Substitutions in a minibinder against a bacterial VRR-NUC domain-containing protein

Target: MKSKKVPEKDITRSIRAYLTLRKVFHWKVFQTLGSTPGISDILGILPCRCECGRRYGRMLAIEVKTARGRLSEAQENFLRNAEEAGAVAVVARGVTDLIERGI

Starting binder: MSFEELIELLEFLADQGRFDELVSVVEAFAEENEEDDEDSFFAREFAKMFRVALEEGNDRLTRSEFKIFIRFLRDFFEED

Computed backbone of the complex, before any changes:
């Protein structure tokens, strides 16, 4: 079945192309020994402005999953902790998930 | 229409500044490719991206963004 042939790396490439189009500063995370458990696949900084005119950045965390991929407990915890801290945390299976979040 | 032919058409339309036609072509290509393979996935993803770019862009900004996307498309499919 062809739906099982879209690997996570292709979804990641699509999402990064979208973020580049939207001029969102982002980078791909490669987990190492010192990485926080469950850290998302893509991190970034959303540009924001307060009414005072000052610029600030809001953290963006994107966990990339295939159509049938499931989050691990560590991944769920990371996204929840990020969102509770004020970040934008998204599970993305395609660019639609970012578009629906207003990104 | 093959994906290479699509890329060539998109580059032509972008060079002509015909971005509304460009998005319509990508959307039509995505509709013709309803399968769940990699090419169909990317066609649908790019149609969504181009629609957003058209709705939020202007001629100068939209042209630049489409050229970047077309370069990404070309590089991606040459790797595959």
């Amino acid at each position: 079945m062809k739906s099982k042939k879209v690997p996570e790396k292709d979804i990641t490439r699509s999402i990064r192309a979208y973020l580049t189009l939207r001029k969102v500063f982002h980078w791909k995370v490669f987990q190492t020994l010192g990485s926080t458990p469950g850290i998302s696949d893509i991190l970034g900084i959303l540009p924001c402005r307060c009414e005072c005119g000052r610029r600030y950045g809001r953290m963006l965390a994107i966990e990339v999953k295939t159509a049938r991929g499931r989050l691990s407990e560590a991944q769920e915890n990371f996204l929840r902790n990020a969102e509770e801290a004020g970040a934008v945390a998204v599970v993305a299976r395609g660019v639609t998930d970012l578009i629906e979040r207003g990104i | 229409m093959s994906f290479e032919e699509l890329i060539e058409l998109l580059e032509f339309l972008a060079d002509q500044g015909r971005f509304d036609e460009l998005v319509s072509v990508v959307e039509a290509f995505a509709e013709e490719n309803e399968e769940d393979d990699e090419d169909s996935f990317f066609a649908r993803e790019f149609a969504k991206m181009f629609r957003v770019a058209l709705e939020e862009g202007n001629d100068r900004l939209t042209r630049s963004e489409f050229k970047i996307f077309i370069r990404f498309l070309r590089d991606f499919f040459e790797e595959d």

Nothing here was measured: every structure and outcome comes from computational prediction.

1. What is your best estimate: does E35D strengthen, weaken or preserve binding? Prediction: weakens, relative to the reference, meaning the best design so far, here the starting binder. This loop residue keeps its negative charge and loses one carbon. Neither design has a reliable placement on the target, so contacts cannot explain the difference.

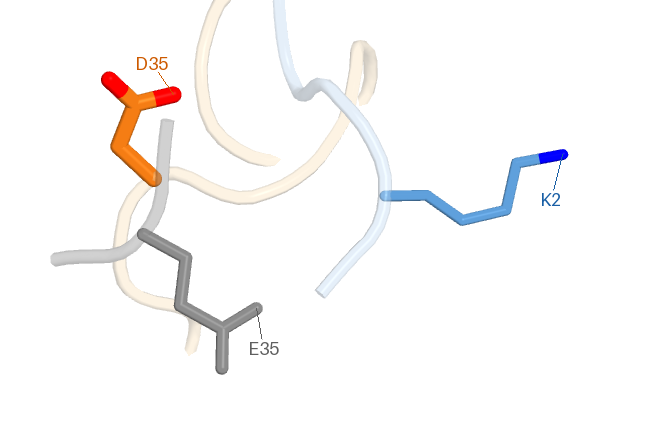
E35D near target K2, with the old side chain gray, the new one orange and target residues blue. Each close-up shows one of several predicted models, with close polar atoms joined by dashes; some don't hold up in repeat predictions, and the text doesn't count them.

2. Give a verdict on E38A/E56Q/F76N: tighter, looser or the same binding? Prediction: looser. The mutant removes acidic charges from the binder's helix 3 and replaces an aromatic ring in helix 4 with a polar amide. Its placement remains uncertain, and no single substitution can be blamed.

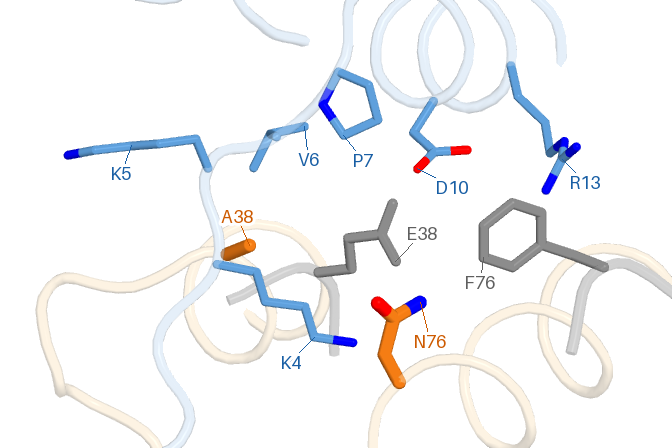
E38A and F76N, with target K5, P7, D10 and R13.

3. Could V52I/F72Q/D75K give the binder a tighter hold? Prediction: no, a looser hold. Helix 3 gains a little hydrophobic bulk, while helix 4 loses a ring and has a charge reversed. Again no trustworthy complex emerges from which to read a cause.

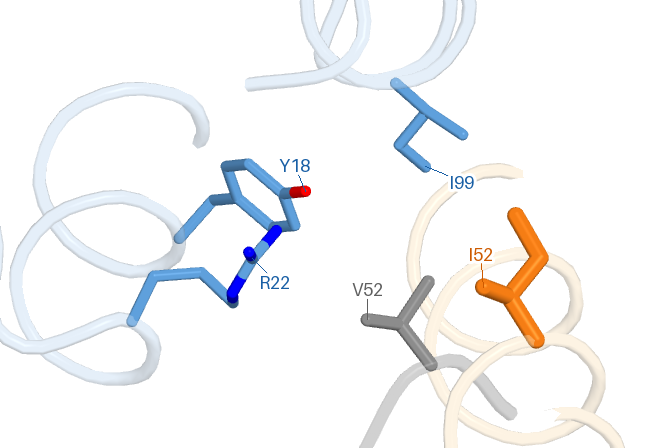
V52I, with target Y18, R22 and I99.

4. If the E65L mutant were built, would it beat the reference? Prediction: probably not; it would fall short. Leucine replaces an acid in helix 4, but the added hydrophobic surface does not settle the binder into a definite position.

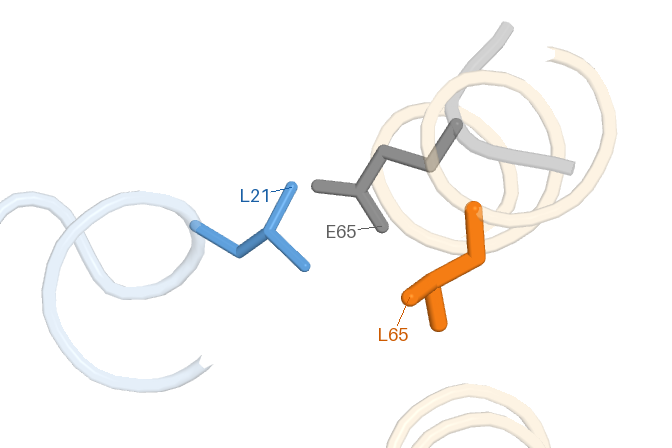
E65L near target L21, with the old binder laid onto the new pose.

5. Claim: the F42L mutant is a better binder than the reference. Agree or disagree? Prediction: disagree; it binds worse. This helix 3 position stays hydrophobic but loses its flat ring. With both placements in doubt, the loss cannot be traced to a contact.

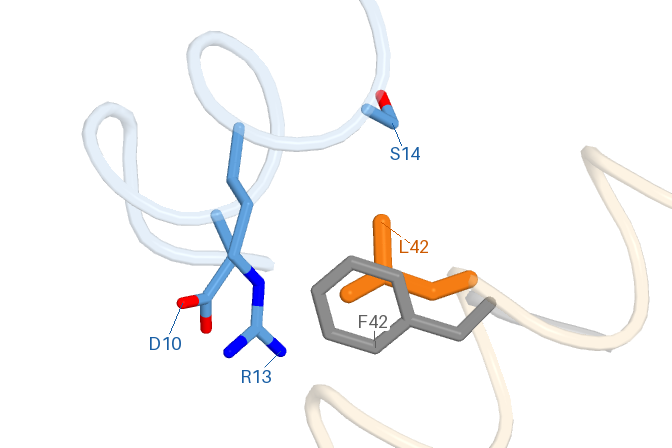
F42L, with target D10, R13 and S14.

6. Is F76V an upgrade? Prediction: yes, an upgrade, and it becomes the reference. The binder now has a credible pose, in which V76 on helix 4 just grazes target R13. So light a touch hardly explains the gain. Perhaps a small hydrophobic side chain lets the helix approach where the ring did not. The earlier asparagine was also small, but polar, and came with other substitutions.

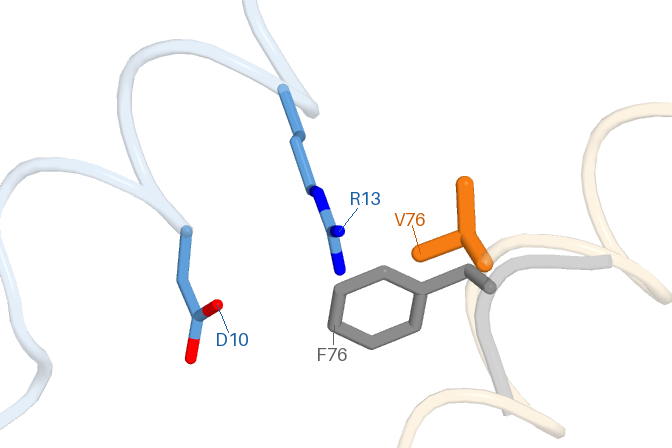
F76V, with target D10 and R13.

7. Would you estimate that F42L/K48L/E79S strengthens, weakens or preserves binding? Prediction: weakens, and greatly. In the reference, binder F42 lies against target D10, K48 rests on target V95 and hydrogen-bonds to T96, and the loop residue E79 forms a salt bridge with target R13. The mutant gives up the ring and both charges, and no longer docks convincingly. This mutant alone cannot tell us which loss matters.

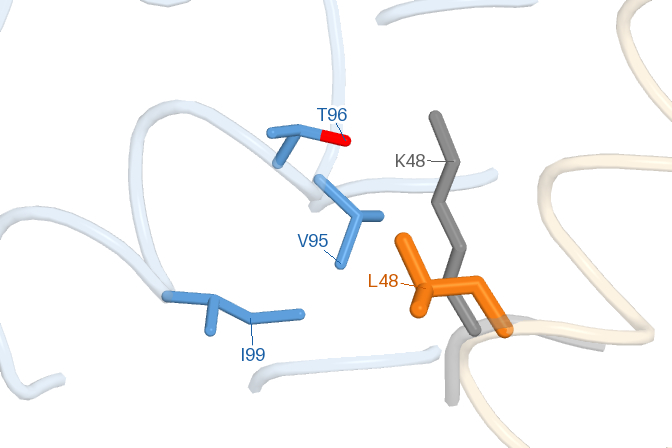
K48L, with target V95, T96 and I99.

8. Your verdict on D37V: tighter, looser or the same? Prediction: about the same, so the reference stays. D37, in helix 3, only brushes target S3, and valine finds no lasting partner. The binder adopts a different pose without any advantage, which suggests that the aspartate contributes little here.

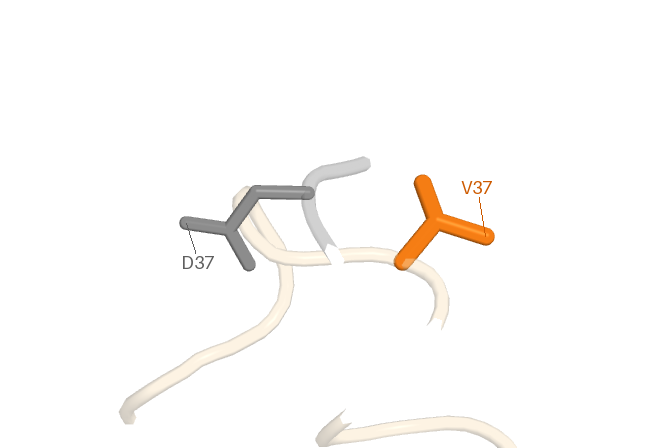
D37V, with the old binder laid onto the new pose and no target residue close enough to draw.

9. Might F72L tighten the binder's hold? Prediction: no, a looser hold. The F72 ring on helix 4 covers target A17, and with leucine the pose becomes unreliable. Alanine barely projects from its helix, so a broad side chain may be needed to reach and cover it.

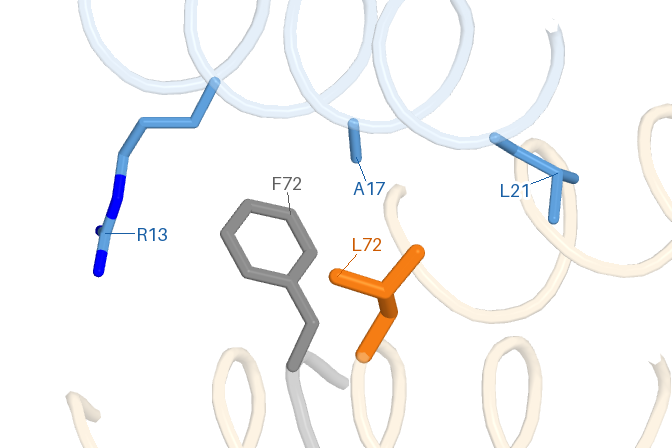
F72L, with target R13, A17 and L21.

10. Suppose K48L were built on its own: would it beat the reference? Prediction: probably not; they would be about even. Lysine's contact with target V95 and hydrogen bond to T96 give way to glancing leucine contacts with T96 and I99. Meanwhile binder V52 settles against target Y18, perhaps compensating. The hydrogen bond appears dispensable, but the substitution is not kept.

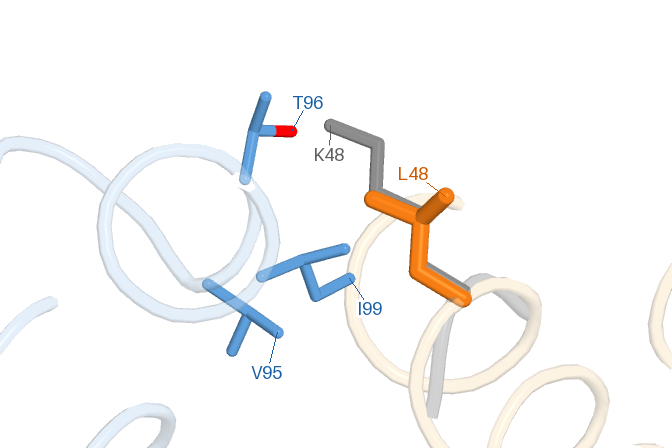
K48L, with target V95, T96 and I99.

11. Claim: F42L, now made alongside V76, gives a better binder than the reference. Do you agree? Prediction: disagree; it binds far worse. The ring that lay against target D10 is gone, and so is any dependable pose. With its present neighbours, leucine apparently cannot stand in for phenylalanine. This substitution alone could account for the setback with F42L/K48L/E79S.

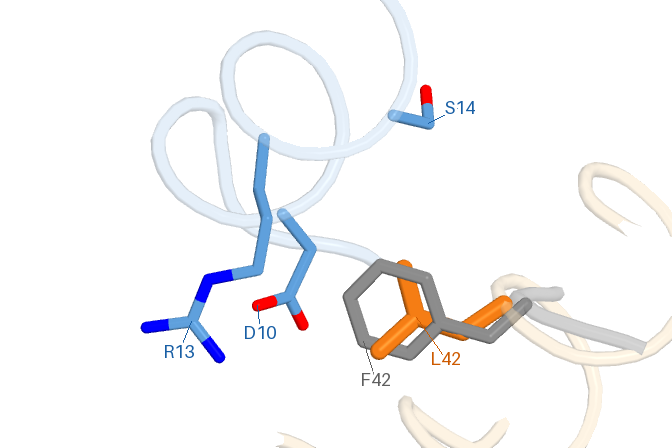
F42L, with target D10, R13 and S14.

12. Is E65D an upgrade? Prediction: no, a downgrade. E65 has no persistent contact with the target, yet shortening it leaves the pose uncertain. The contacts offer no explanation, though aspartate generally suits a helix less well than glutamate and might unsettle helix 4.

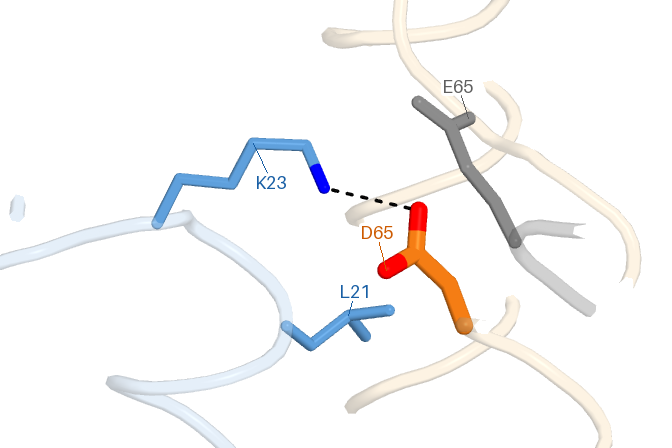
E65D, with target L21 and K23.

13. By your best estimate, does E38S/F42L/K48L strengthen, weaken or preserve binding? Prediction: strengthens, and all three substitutions enter the reference. Binder E38 lay against target P7 and D10, putting negative charge beside negative charge. S38 instead touches D10 and hydrogen-bonds to it. L42 now meets target S14, and L48 lies across the largely hydrophobic patch of target V95, T96 and I99, although binder F41 loses contact with D10 and S14. Relieving the repulsion may allow a seating that suits both leucines, neither of which helped alone. E38S is never tested by itself, so the credit belongs to the combination.

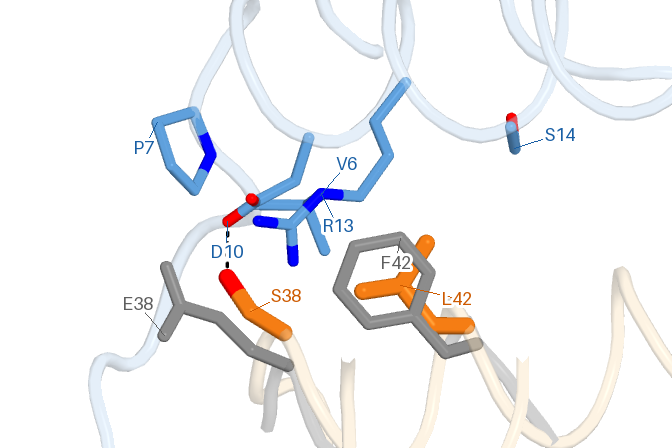
E38S and F42L, with target P7, D10, R13 and S14.

14. What is the verdict on I68L: tighter, looser or the same? Prediction: much tighter, and this is the new reference. I68 on helix 4 made no steady contact, whereas L68 nestles against target L21. Leucine branches farther from the backbone than isoleucine, which plausibly puts its methyl groups within reach of that hydrophobic partner. Binder V76 also settles onto target R13, while S38 loses its close packing with D10 but keeps the hydrogen bond.

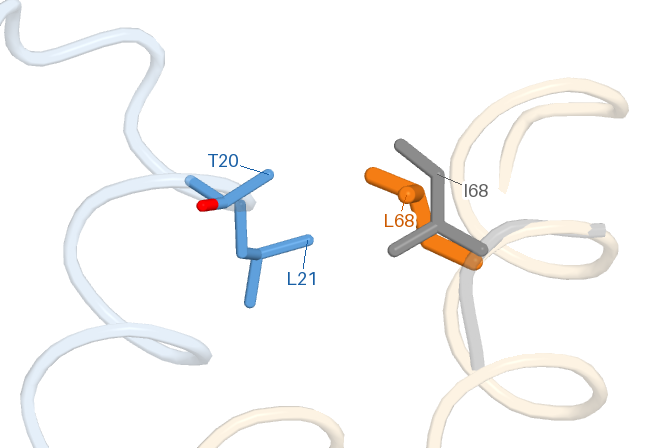
I68L, with target T20 and L21.

15. Could G57A give a tighter hold on the target? Prediction: no, a far looser one. Neither residue steadily touches the target, but the pose shifts: binder L42 leaves target R13 and S14, and L68 leaves target L21. Glycine at the end of helix 3 may permit a backbone turn that alanine resists, so the damage is probably indirect.

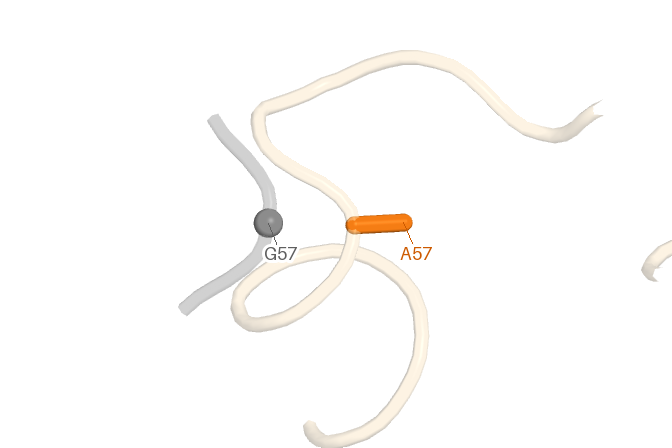
G57A, with no target residue close enough to draw.

16. Assuming L68F were built, would it outdo the reference? Prediction: probably not; it would fall far short. The ring lands on target A17 and T20 instead of L21. Binder A53 and F69 take up L21, binder M49 moves from L21 toward target S14, and L42 loses target R13 and S14. Phenylalanine seems too bulky for the leucine's place. Together with isoleucine, it suggests that shape matters here as well as hydrophobicity.

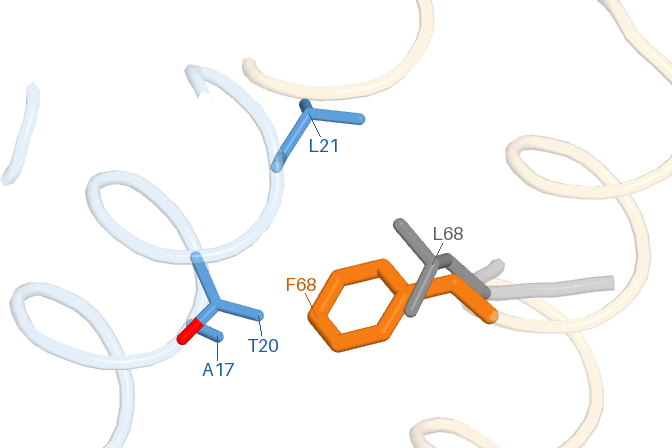
L68F, with target A17, T20 and L21.

17. Claim: the E79S mutant binds better than the reference. Agree or disagree? Prediction: disagree; it binds far worse. In this reference E79 no longer has a steady target partner, and serine gains none. Even so, binder L42 loses target R13 and S14, M49 trades target L21 for S14, A53 meets L21, and binder E65 forms a salt bridge with target K23. Direct contacts do not explain this rearrangement. The acid may help orient the binder through longer-range attraction to R13, its earlier partner.

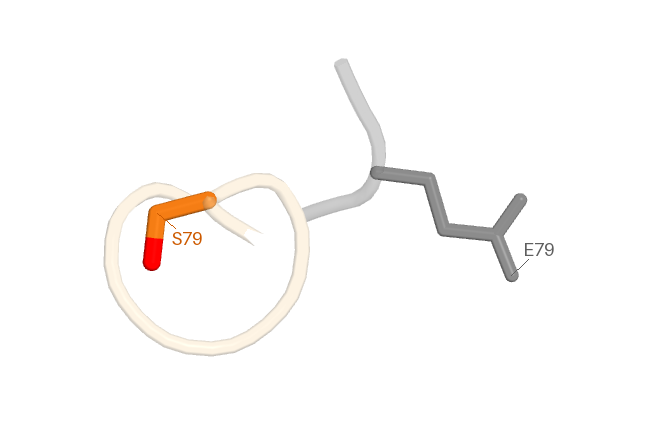
E79S, with the old binder laid onto the new pose and no target residue close enough to draw.

18. Is D37A/M49I/V52A an upgrade? Prediction: no, a downgrade, so the reference stands. All three sit in helix 3. A37 keeps the contact with target K5, adds K4 and makes a backbone hydrogen bond to S3, while binder D36 and F41 also gain contacts. I49 keeps methionine's partners, target A17, Y18, L21 and V95. But A52 only skims target Y18 and I99, where valine sat firmly on I99, and binder L48 and L42 lose I99 and S14, respectively. Gains at the edge may not repay thinner hydrophobic packing, though no substitution is isolated.

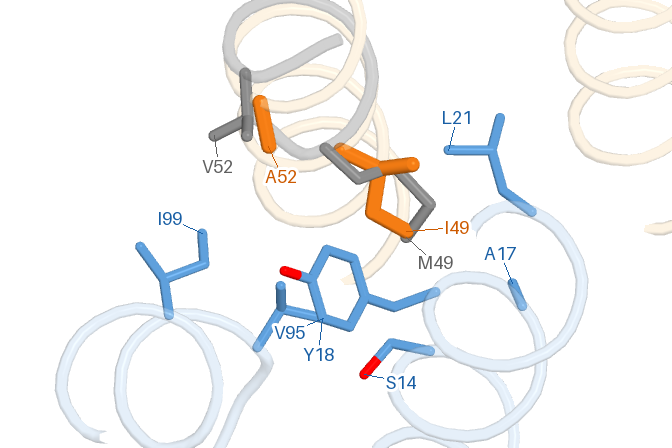
M49I and V52A, with target A17, Y18, L21, V95 and I99.

The best design overall is the reference from mutant 14, carrying E38S/F42L/K48L/I68L/F76V. It is predicted to bind far better than the start, with a confidently modelled interface.

Final binder: MSFEELIELLEFLADQGRFDELVSVVEAFAEENEEDDSDSFLAREFALMFRVALEEGNDRLTRSEFKLFIRFLRDVFEED

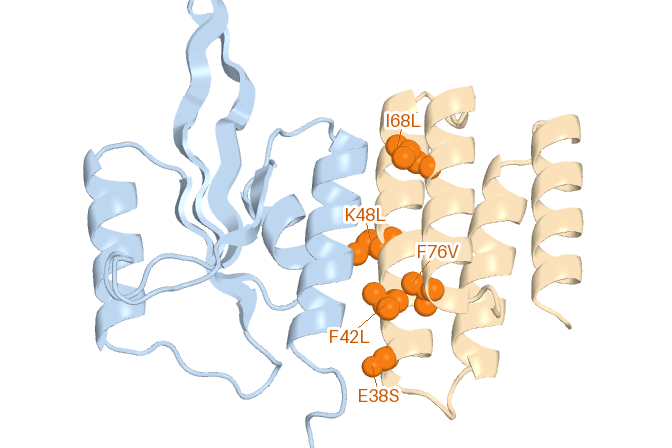
The final complex, with the target pale blue, the binder pale orange and side chains that differ from the start as orange spheres.

What, then, does this target want? The predictions favor hydrophobic side chains over its helical face. From the binder's helix 3, M49 spans target A17, Y18, L21 and V95, F50 adds to the cover on L21, and L48 and V52 meet I99. From helix 4, they favor leucine at 68 against target L21, an aromatic ring at 72 over A17 and T20, and a small hydrophobic residue at 76 against R13.

Around target D10, they favor a small hydrogen-bonding residue at binder position 38 together with L42 and L48, while binder F41 covers target V6 and I11. Polar contacts complete the modelled interface: binder E45 hydrogen-bonds to target S14 and the V95 backbone, and E56 pairs with target R22, though neither is tested alone.

The predictions argue against leucine at 42 while 38 is still glutamate, isoleucine or phenylalanine at 68, and a smaller side chain at 72. They also favor keeping binder G57, E65 and E79, where substitutions cost predicted binding even without a steady target contact to lose.